The target is a DUF3997 domain-containing protein from Bacteroidota.

Target sequence: MNFLIMEKYFKIVITLALISSFSSCNDIKSNQIIGRYYLVAVDTKDDMSIGYEVDESGNTVDVVPETIFSVGNNDKYIIAKQHPNTNRKITNYFIIPIYKEYTYFPEKGVIGPISLNEFIEKQKELNISTVTFDKTIK

Starting minibinder: MSENDRMLARVHDKGGNVYILYARKTEDGLEIYVLAELKLPDGGLEYKILSYEEAMKNAPEFVRELAIEYKKALEAEQ

Modelled complex:
Amino acid sequence: MNFLIMEKYFKIVITLALISSFSSCNDIKSNQIIGRYYLVAVDTKDDMSIGYEVDESGNTVDVVPETIFSVGNNDKYIIAKQHPNTNRKITNYFIIPIYKEYTYFPEKGVIGPISLNEFIEKQKELNISTVTFDKTIK
Amino acid sequence: MSENDRMLARVHDKGGNVYILYARKTEDGLEIYVLAELKLPDGGLEYKILSYEEAMKNAPEFVRELAIEYKKALEAEQ
């Protein structure tokens, strides 16, 4: 009776340890921008995106795809520069409304990809021309 | 999967796995499926395609919750 119970618990402990080890195989790099919004890179800075934290486990939903190389924000909007698919010859601009309450759809209302000229016009429309790109990913 | 499928969301877990939700046109409307990009111990990638039903059984909770919410949103657009 006692041996069967101990064997069962031993198998459970080994299984849990294996699951934990497997879950810890890779590091994801993330830097908070504001609130639930993070700069997220899986392997290298060439896959840097803007992500939205969906739970306390650090899982994220992409808001703006790679490759993000500069961001800034105020309390209402995040602004971002992106080289699409690592193409450094193209710079796209994004304006991201900041959701203070949890949402499943953090990409809703994102403006972009747009050109520099369109971005400047949109900053004026939203009255955020004073928000600057003060964080650059190196 | 088809090049014309609509990407709905891309989710990163903290282990470096990526789950991508897609909508595909079918005769009955839009159908959601999930492409899982799974990191292998040797640094390689394994790709799995999960139907909506398979995702409800096999995908992590945050992926399942997101797929349910996107399904509701797509049905509301019709």
């Amino acid at each position: 009776m006692n041996f069967l119970i101990m064997e069962k618990y031993f198998k459970i402990v080994i299984t849990l340890a294996l699951i934990s080890s497997f879950s810890s195989c890779n590091d994801i790099k993330s830097n908070q921008i504001i609130g639930r919004y993070y700069l997220v890179a899986v392997d290298t800075k060439d896959d840097m995106s803007i992500g939205y934290e969906v739970d306390e486990s650090g899982n994220t939903v992409d808001v703006v795809p790679e490759t993000i190389f500069s961001v800034g924000n105020n309390d209402k909007y995040i602004i971002a520069k992106q080289h699409p698919n690592t193409n450094r010859k193209i710079t796209n601009y994004f304006i991201i409304p900041i959701y203070k309450e949890y949402t499943y759809f953090p990409e809703k209302g994102v403006i972009g990809p747009i050109s520099l000229n369109e971005f400047i016009e949109k900053q004026k429309e939203l009255n955020i021309s004073t928000v600057t790109f003060d964080k650059t990913i190196k | 999967m088809s090049e014309n499928d609509r990407m709905l969301a891309r989710v990163h877990d903290k282990g470096g796995n990526v789950y991508i939700l897609y909508a595909r046109k079918t005769e009955d409307g839009l159908e959601i499926y999930v492409l899982a990009e799974l990191k292998l111990p040797d640094g390689g990638l394994e790709y799995k395609i999960l139907s909506y039903e398979e995702a409800m059984k096999n995908a992590p909770e945050f992926v399942r919750e997101l797929a349910i919410e996107y399904k509701k949103a797509l049905e509301a657009e019709q």

All structures and binding effects described here were computed by a model, and none was measured in an experiment.

## Mutant 1: p.Asp13Gly

The mutation p.Asp13Gly, in the binder's first strand, ranked about level with the starting design. Asp13 had only grazed the target's Ile28 and Asn59, and glycine still brushed Asn59, so the side chain apparently contributed little. The starting design remained the parent, the best design so far and the basis for the next mutant.

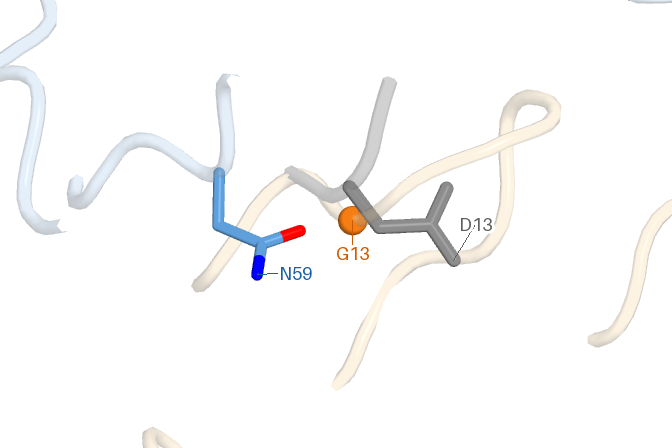
The p.Asp13Gly site beside target Asn59, with the old residue in gray, the new in orange and the target's in blue. The close-ups each come from a single predicted structure, whose polar contacts are dashed; the text follows the consensus of the predictions, so the two can differ.

## Mutant 2: p.Lys39Leu

In the third strand, p.Lys39Leu left predicted binding essentially unchanged and was not kept. Lysine had rested against target Asn26, whereas leucine met target Phe22 in a shifted pose. Trading a polar partner for a hydrophobic one brought no evident advantage.

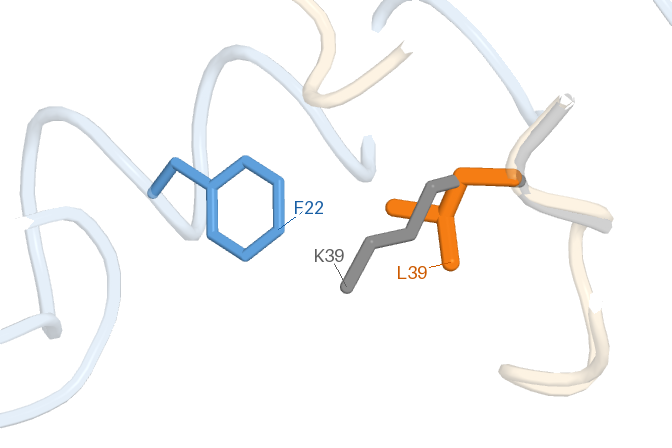
The p.Lys39Leu site and target Phe22, with the old binder laid onto the new pose.

## Mutant 3: p.His12Asn and p.Glu65His

Pairing p.His12Asn in the first strand with p.Glu65His in the second helix made no real difference to the ranking, and the parent stayed. Like histidine, Asn12 hydrogen-bonded backbone to backbone with target Thr60 and also bonded to target Asp62. The pose shifted, and Asn12 added a hydrogen bond to Thr60, while binder position 65 lost its faint contact with target Tyr104.

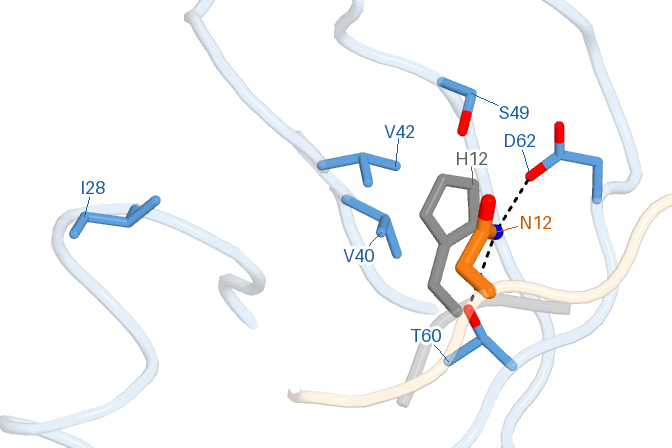
The p.His12Asn site among target residues including Val42, Ser49, Thr60 and Asp62.

## Mutant 4: p.Leu66Phe

With p.Leu66Phe in the second helix, the design was predicted to bind better and became the new parent. Leucine had leaned on target Tyr104 alone, but phenylalanine also reached the target's Val54 and Val61. The larger ring probably filled this hydrophobic patch more completely. The pose adjusted too, and binder Ala73 came against target Phe105.

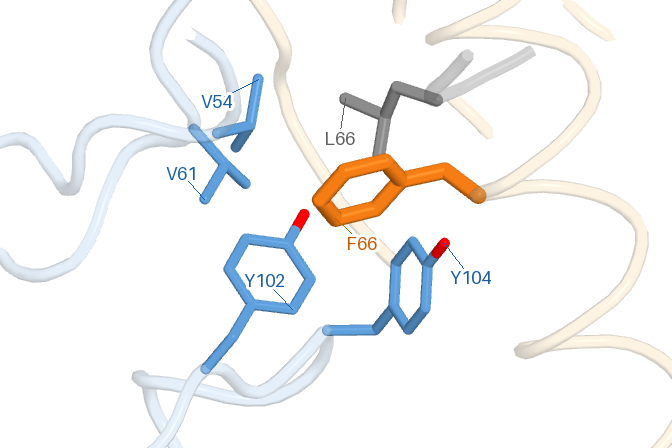
The p.Leu66Phe site with target Val54, Val61, Tyr102 and Tyr104.

## Mutant 5: p.Phe66Asp and p.Tyr70Ile

The second-helix pair p.Phe66Asp and p.Tyr70Ile ranked far worse than the parent. Phe66 had covered the hydrophobic patch, while Tyr70 had lain against target Phe105 and hydrogen-bonded to target Glu107. The model could not place the mutant reliably, so its contacts are unknown. A charge facing nonpolar side chains and the loss of the tyrosine could each have been costly.

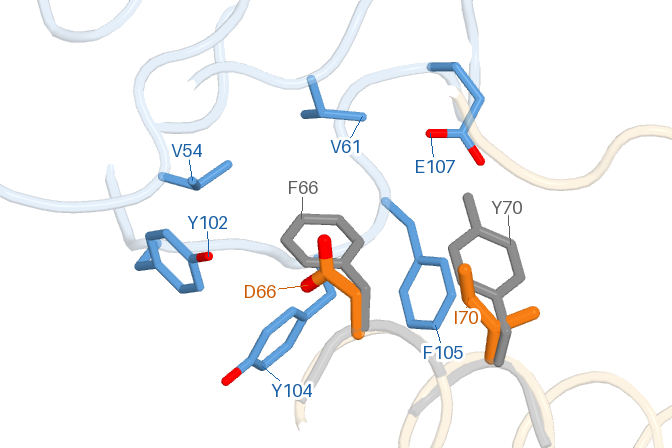
The p.Phe66Asp and p.Tyr70Ile mutant laid onto the parent's pose, near target Val54, Val61, Tyr104, Phe105 and Glu107.

## Mutant 6: p.Phe66Ile

On its own, p.Phe66Ile was inferior by the score. Isoleucine kept the contact with target Tyr104 but gave up those with Val54 and Val61, much like the original leucine. Hydrophobic character alone seemed insufficient here without the reach of the ring.

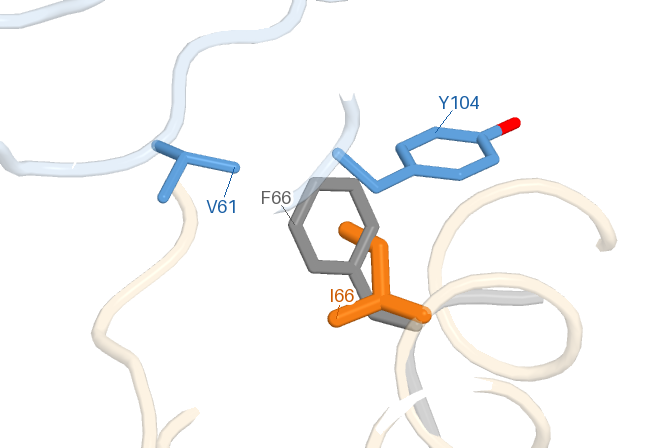
The p.Phe66Ile site with target Val61 and Tyr104, the old binder superimposed on the new pose.

## Mutant 7: p.Gly16Tyr and p.Phe62Tyr

Together, p.Gly16Tyr in the second strand and p.Phe62Tyr in the second helix were predicted to destabilize the complex. Gly16 had skimmed target Ile28, and its bulky replacement met target Val42 in a shifted pose. Binder residue 62 sat against target Asn59 with either ring. These contacts do not explain the loss or show which mutation caused it.

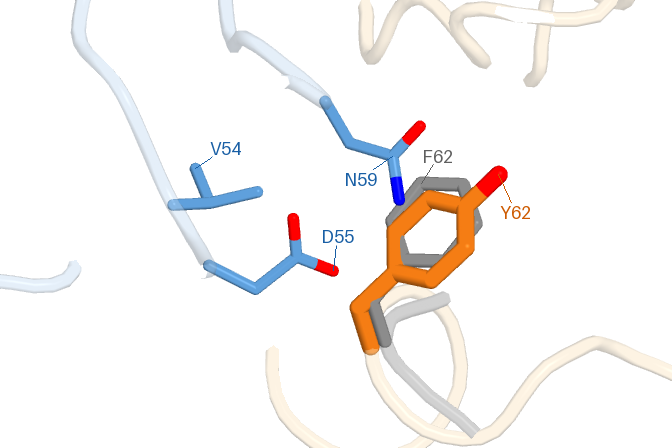
The p.Phe62Tyr site with target Val54, Asp55 and Asn59.

## Mutant 8: p.Val11Arg

By the model, p.Val11Arg made the design far less likely to bind. This first-strand valine had nestled against target Val61, and with arginine no dependable arrangement of the complex emerged. A long, charged side chain presumably fitted poorly beside the hydrophobic patch that binder Phe66 also used.

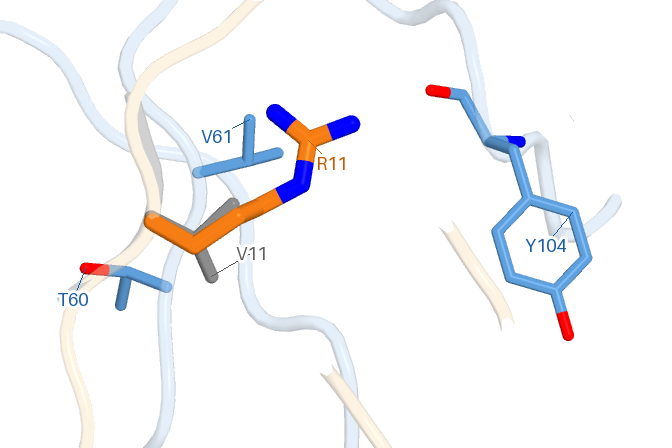
The p.Val11Arg mutant laid onto the parent's pose, beside target Thr60, Val61 and Tyr104.

## Mutant 9: p.Phe62Asp

The p.Phe62Asp mutant was predicted to bind worse. Phenylalanine had rested on target Asn59, but aspartate found no lasting partner, and the binder took a different pose. Although Asn59 is polar, a broad ring seemed to suit this spot better than a short, charged group.

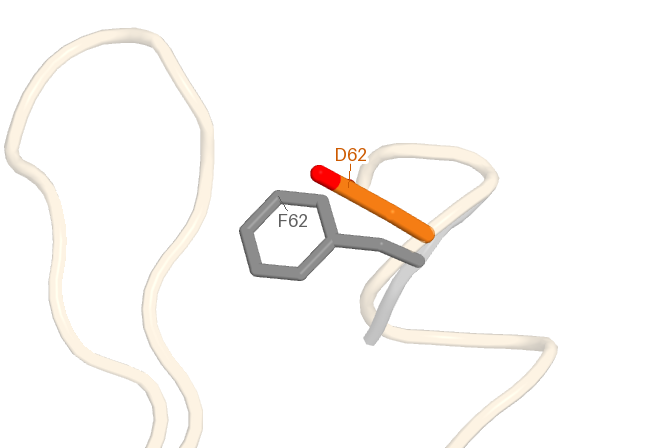
The p.Phe62Asp site, with the old binder laid onto the new pose and no target residue near enough to draw.

## Mutant 10: p.Glu69Asp and p.Tyr70His

Combining p.Glu69Asp and p.Tyr70His in the second helix gave a mutant far inferior by the score. Asp69 kept the glutamate's contact with target Tyr104 and added target Phe105. His70 still met Phe105 but lacked the tyrosine's hydrogen bond to target Glu107. That missing bond may have mattered, though the shorter acid at position 69 could share the blame.

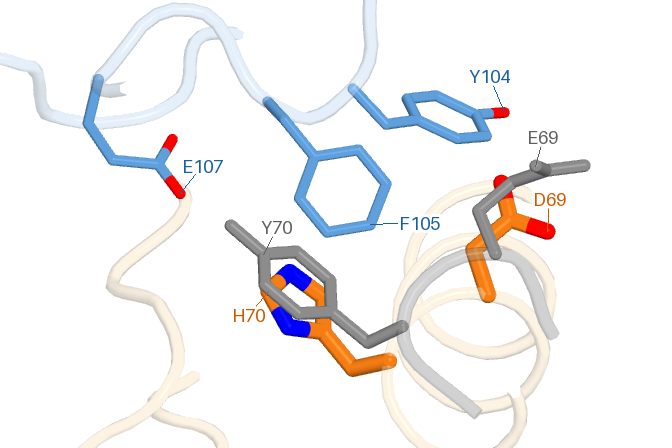
The p.Glu69Asp and p.Tyr70His sites with target Tyr104, Phe105 and Glu107.

## Mutant 11: p.Ala73Tyr

Farther along the same helix, p.Ala73Tyr ranked on a par with the parent and was not carried forward. Tyrosine preserved alanine's contact with target Phe105 and extended to target Lys108. There was evidently room for a ring, but no predicted reward for it.

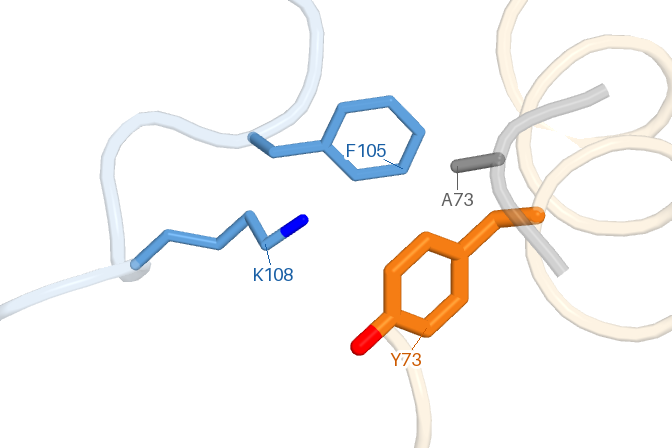
The p.Ala73Tyr site with target Phe105 and Lys108.

## Mutant 12: p.His12Arg and p.Gly15Lys

The mutations p.His12Arg in the first strand and p.Gly15Lys in the following loop were jointly predicted to stabilize the complex, and both joined Phe66 in the new parent. Arg12 retained the backbone pairing with target Thr60 and replaced histidine's hydrogen bond to target Asp62 with a salt bridge. Lys15 only brushed target Ile28, as glycine had, along with Asn26. Next door, binder Lys14 exchanged its backbone hydrogen bond to target Asn59 for one with the backbone of Ile28. The new charge pair is a plausible source of the gain, but neither mutation was tested alone.

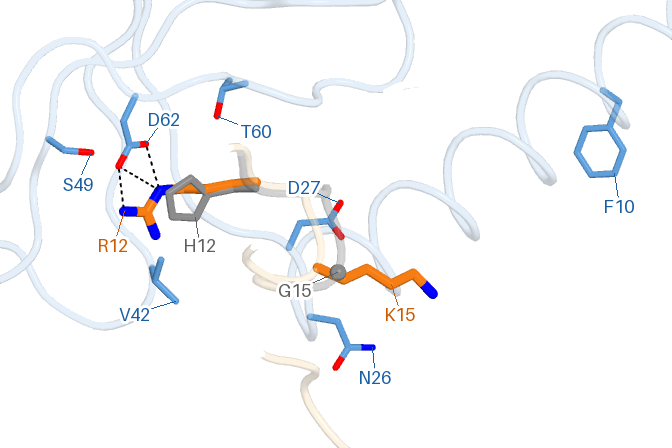
The p.His12Arg and p.Gly15Lys sites among target residues including Asn26, Asp27, Thr60 and Asp62.

## Mutant 13: p.Tyr70Ala

Against this parent, p.Tyr70Ala ranked worse. Alanine still touched target Phe105 but could not hydrogen-bond to target Glu107. The binder's Glu65 and Ala73 also lost their respective contacts with target Tyr104 and Phe105. New packing of binder Arg12 against target Asp62, and binder Glu69 against Phe105, apparently did not make up for the missing ring and hydroxyl.

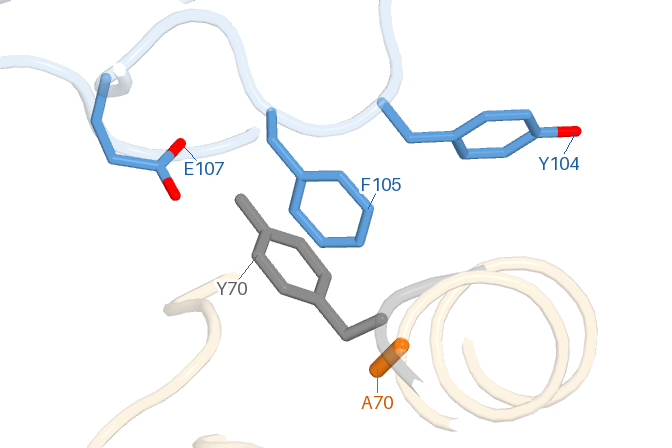
The p.Tyr70Ala site with target Tyr104, Phe105 and Glu107.

## Mutant 14: p.Phe66Gln and p.Tyr70Ala

A mutant carrying p.Phe66Gln and p.Tyr70Ala was less likely to bind than the parent, by the model. Gln66 stayed against target Tyr104 and hydrogen-bonded to its backbone, but let go of the target's Val54 and Val61. Ala70 again kept target Phe105 without the bond to Glu107, and binder Glu65 parted from Tyr104. Since p.Tyr70Ala was unfavorable alone, glutamine's share of the loss is uncertain.

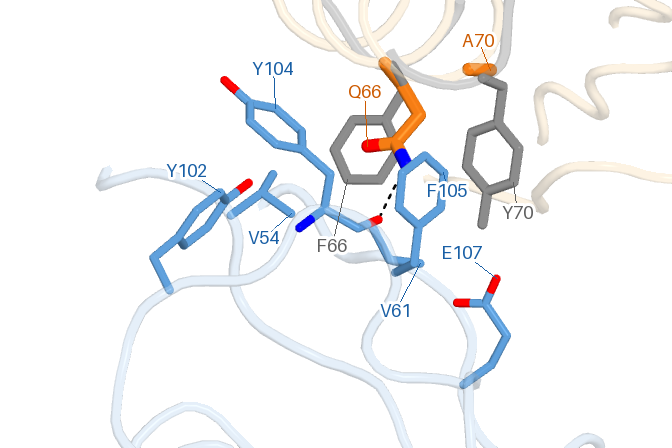
The p.Phe66Gln and p.Tyr70Ala sites with target Val54, Val61, Tyr104, Phe105 and Glu107.

## Mutant 15: p.Lys14Pro

Predicted binding held about steady with the loop mutation p.Lys14Pro, so the parent was retained. Lysine's backbone hydrogen bond with target Ile28 disappeared, and proline, which has no backbone NH to donate, settled against target Gly58. Either the bond mattered little or the new contact offset its loss.

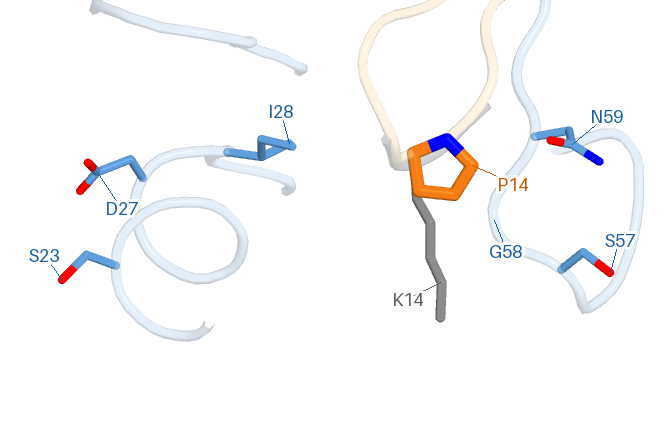
The p.Lys14Pro site among target residues including Ile28, Ser57, Gly58 and Asn59.

## Mutant 16: p.Phe66Leu and p.Glu69Val

With p.Phe66Leu and p.Glu69Val, the design was predicted to bind far worse. Leu66 held target Tyr104 but lost Val54 and Val61, while Val69 kept Tyr104 and added target Phe105. As the pose shifted, the binder's Glu65 and Ala73 came away from those aromatic residues, although binder Arg12 gained packing against target Asp62 and a salt bridge to target Glu66. Leucine had already ranked below phenylalanine here, so it probably explains part of the drop. The valine's effect was not isolated.

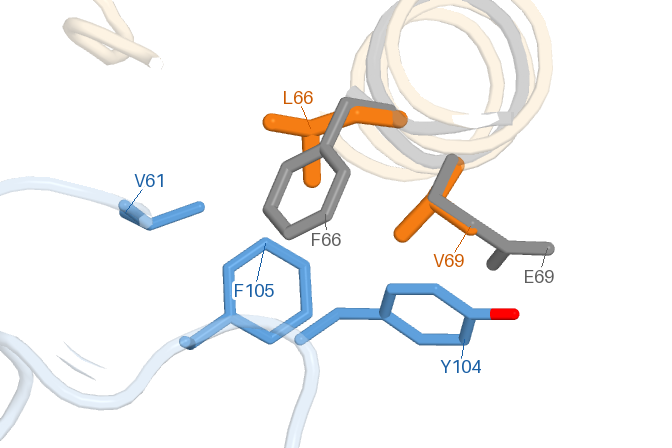
The p.Phe66Leu and p.Glu69Val sites with target Val61, Tyr104 and Phe105, the old binder laid onto the new pose.

## What the target asks of a binder

The best design was mutant 12, which carried p.His12Arg, p.Gly15Lys and p.Leu66Phe. It ranked far better than the start, and its interface was predicted with confidence.

Final sequence: MSENDRMLARVRDKKGNVYILYARKTEDGLEIYVLAELKLPDGGLEYKILSYEEAMKNAPEFVREFAIEYKKALEAEQ

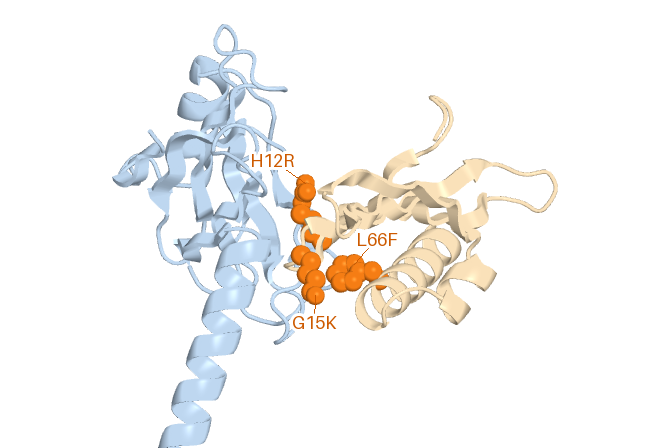
The whole final complex, with the target pale blue, the binder pale orange and the side chains from p.His12Arg, p.Gly15Lys and p.Leu66Phe as orange spheres.

The predictions favored a binder strand paired with the target's, through backbone hydrogen bonds from binder Arg10 and Arg12 to target Asp62 and Thr60, with a compact hydrophobic Val11 against target Val61. Arginine at position 12, able to form a salt bridge with Asp62, was preferred in the company of Lys15.

On the binder's second helix, they favored aromatic side chains: Phe62 against target Asn59, Phe66 spanning target Val54, Val61 and Tyr104, and Tyr70 meeting target Phe105 while hydrogen-bonding to Glu107. Binder Glu69 is best left in place, though it was only changed alongside other mutations. Binder positions 13, 14, 39 and 73 tolerated the replacements tried. The predictions argued against arginine at position 11, aspartate at 62, and smaller side chains in place of the rings at 66 and 70.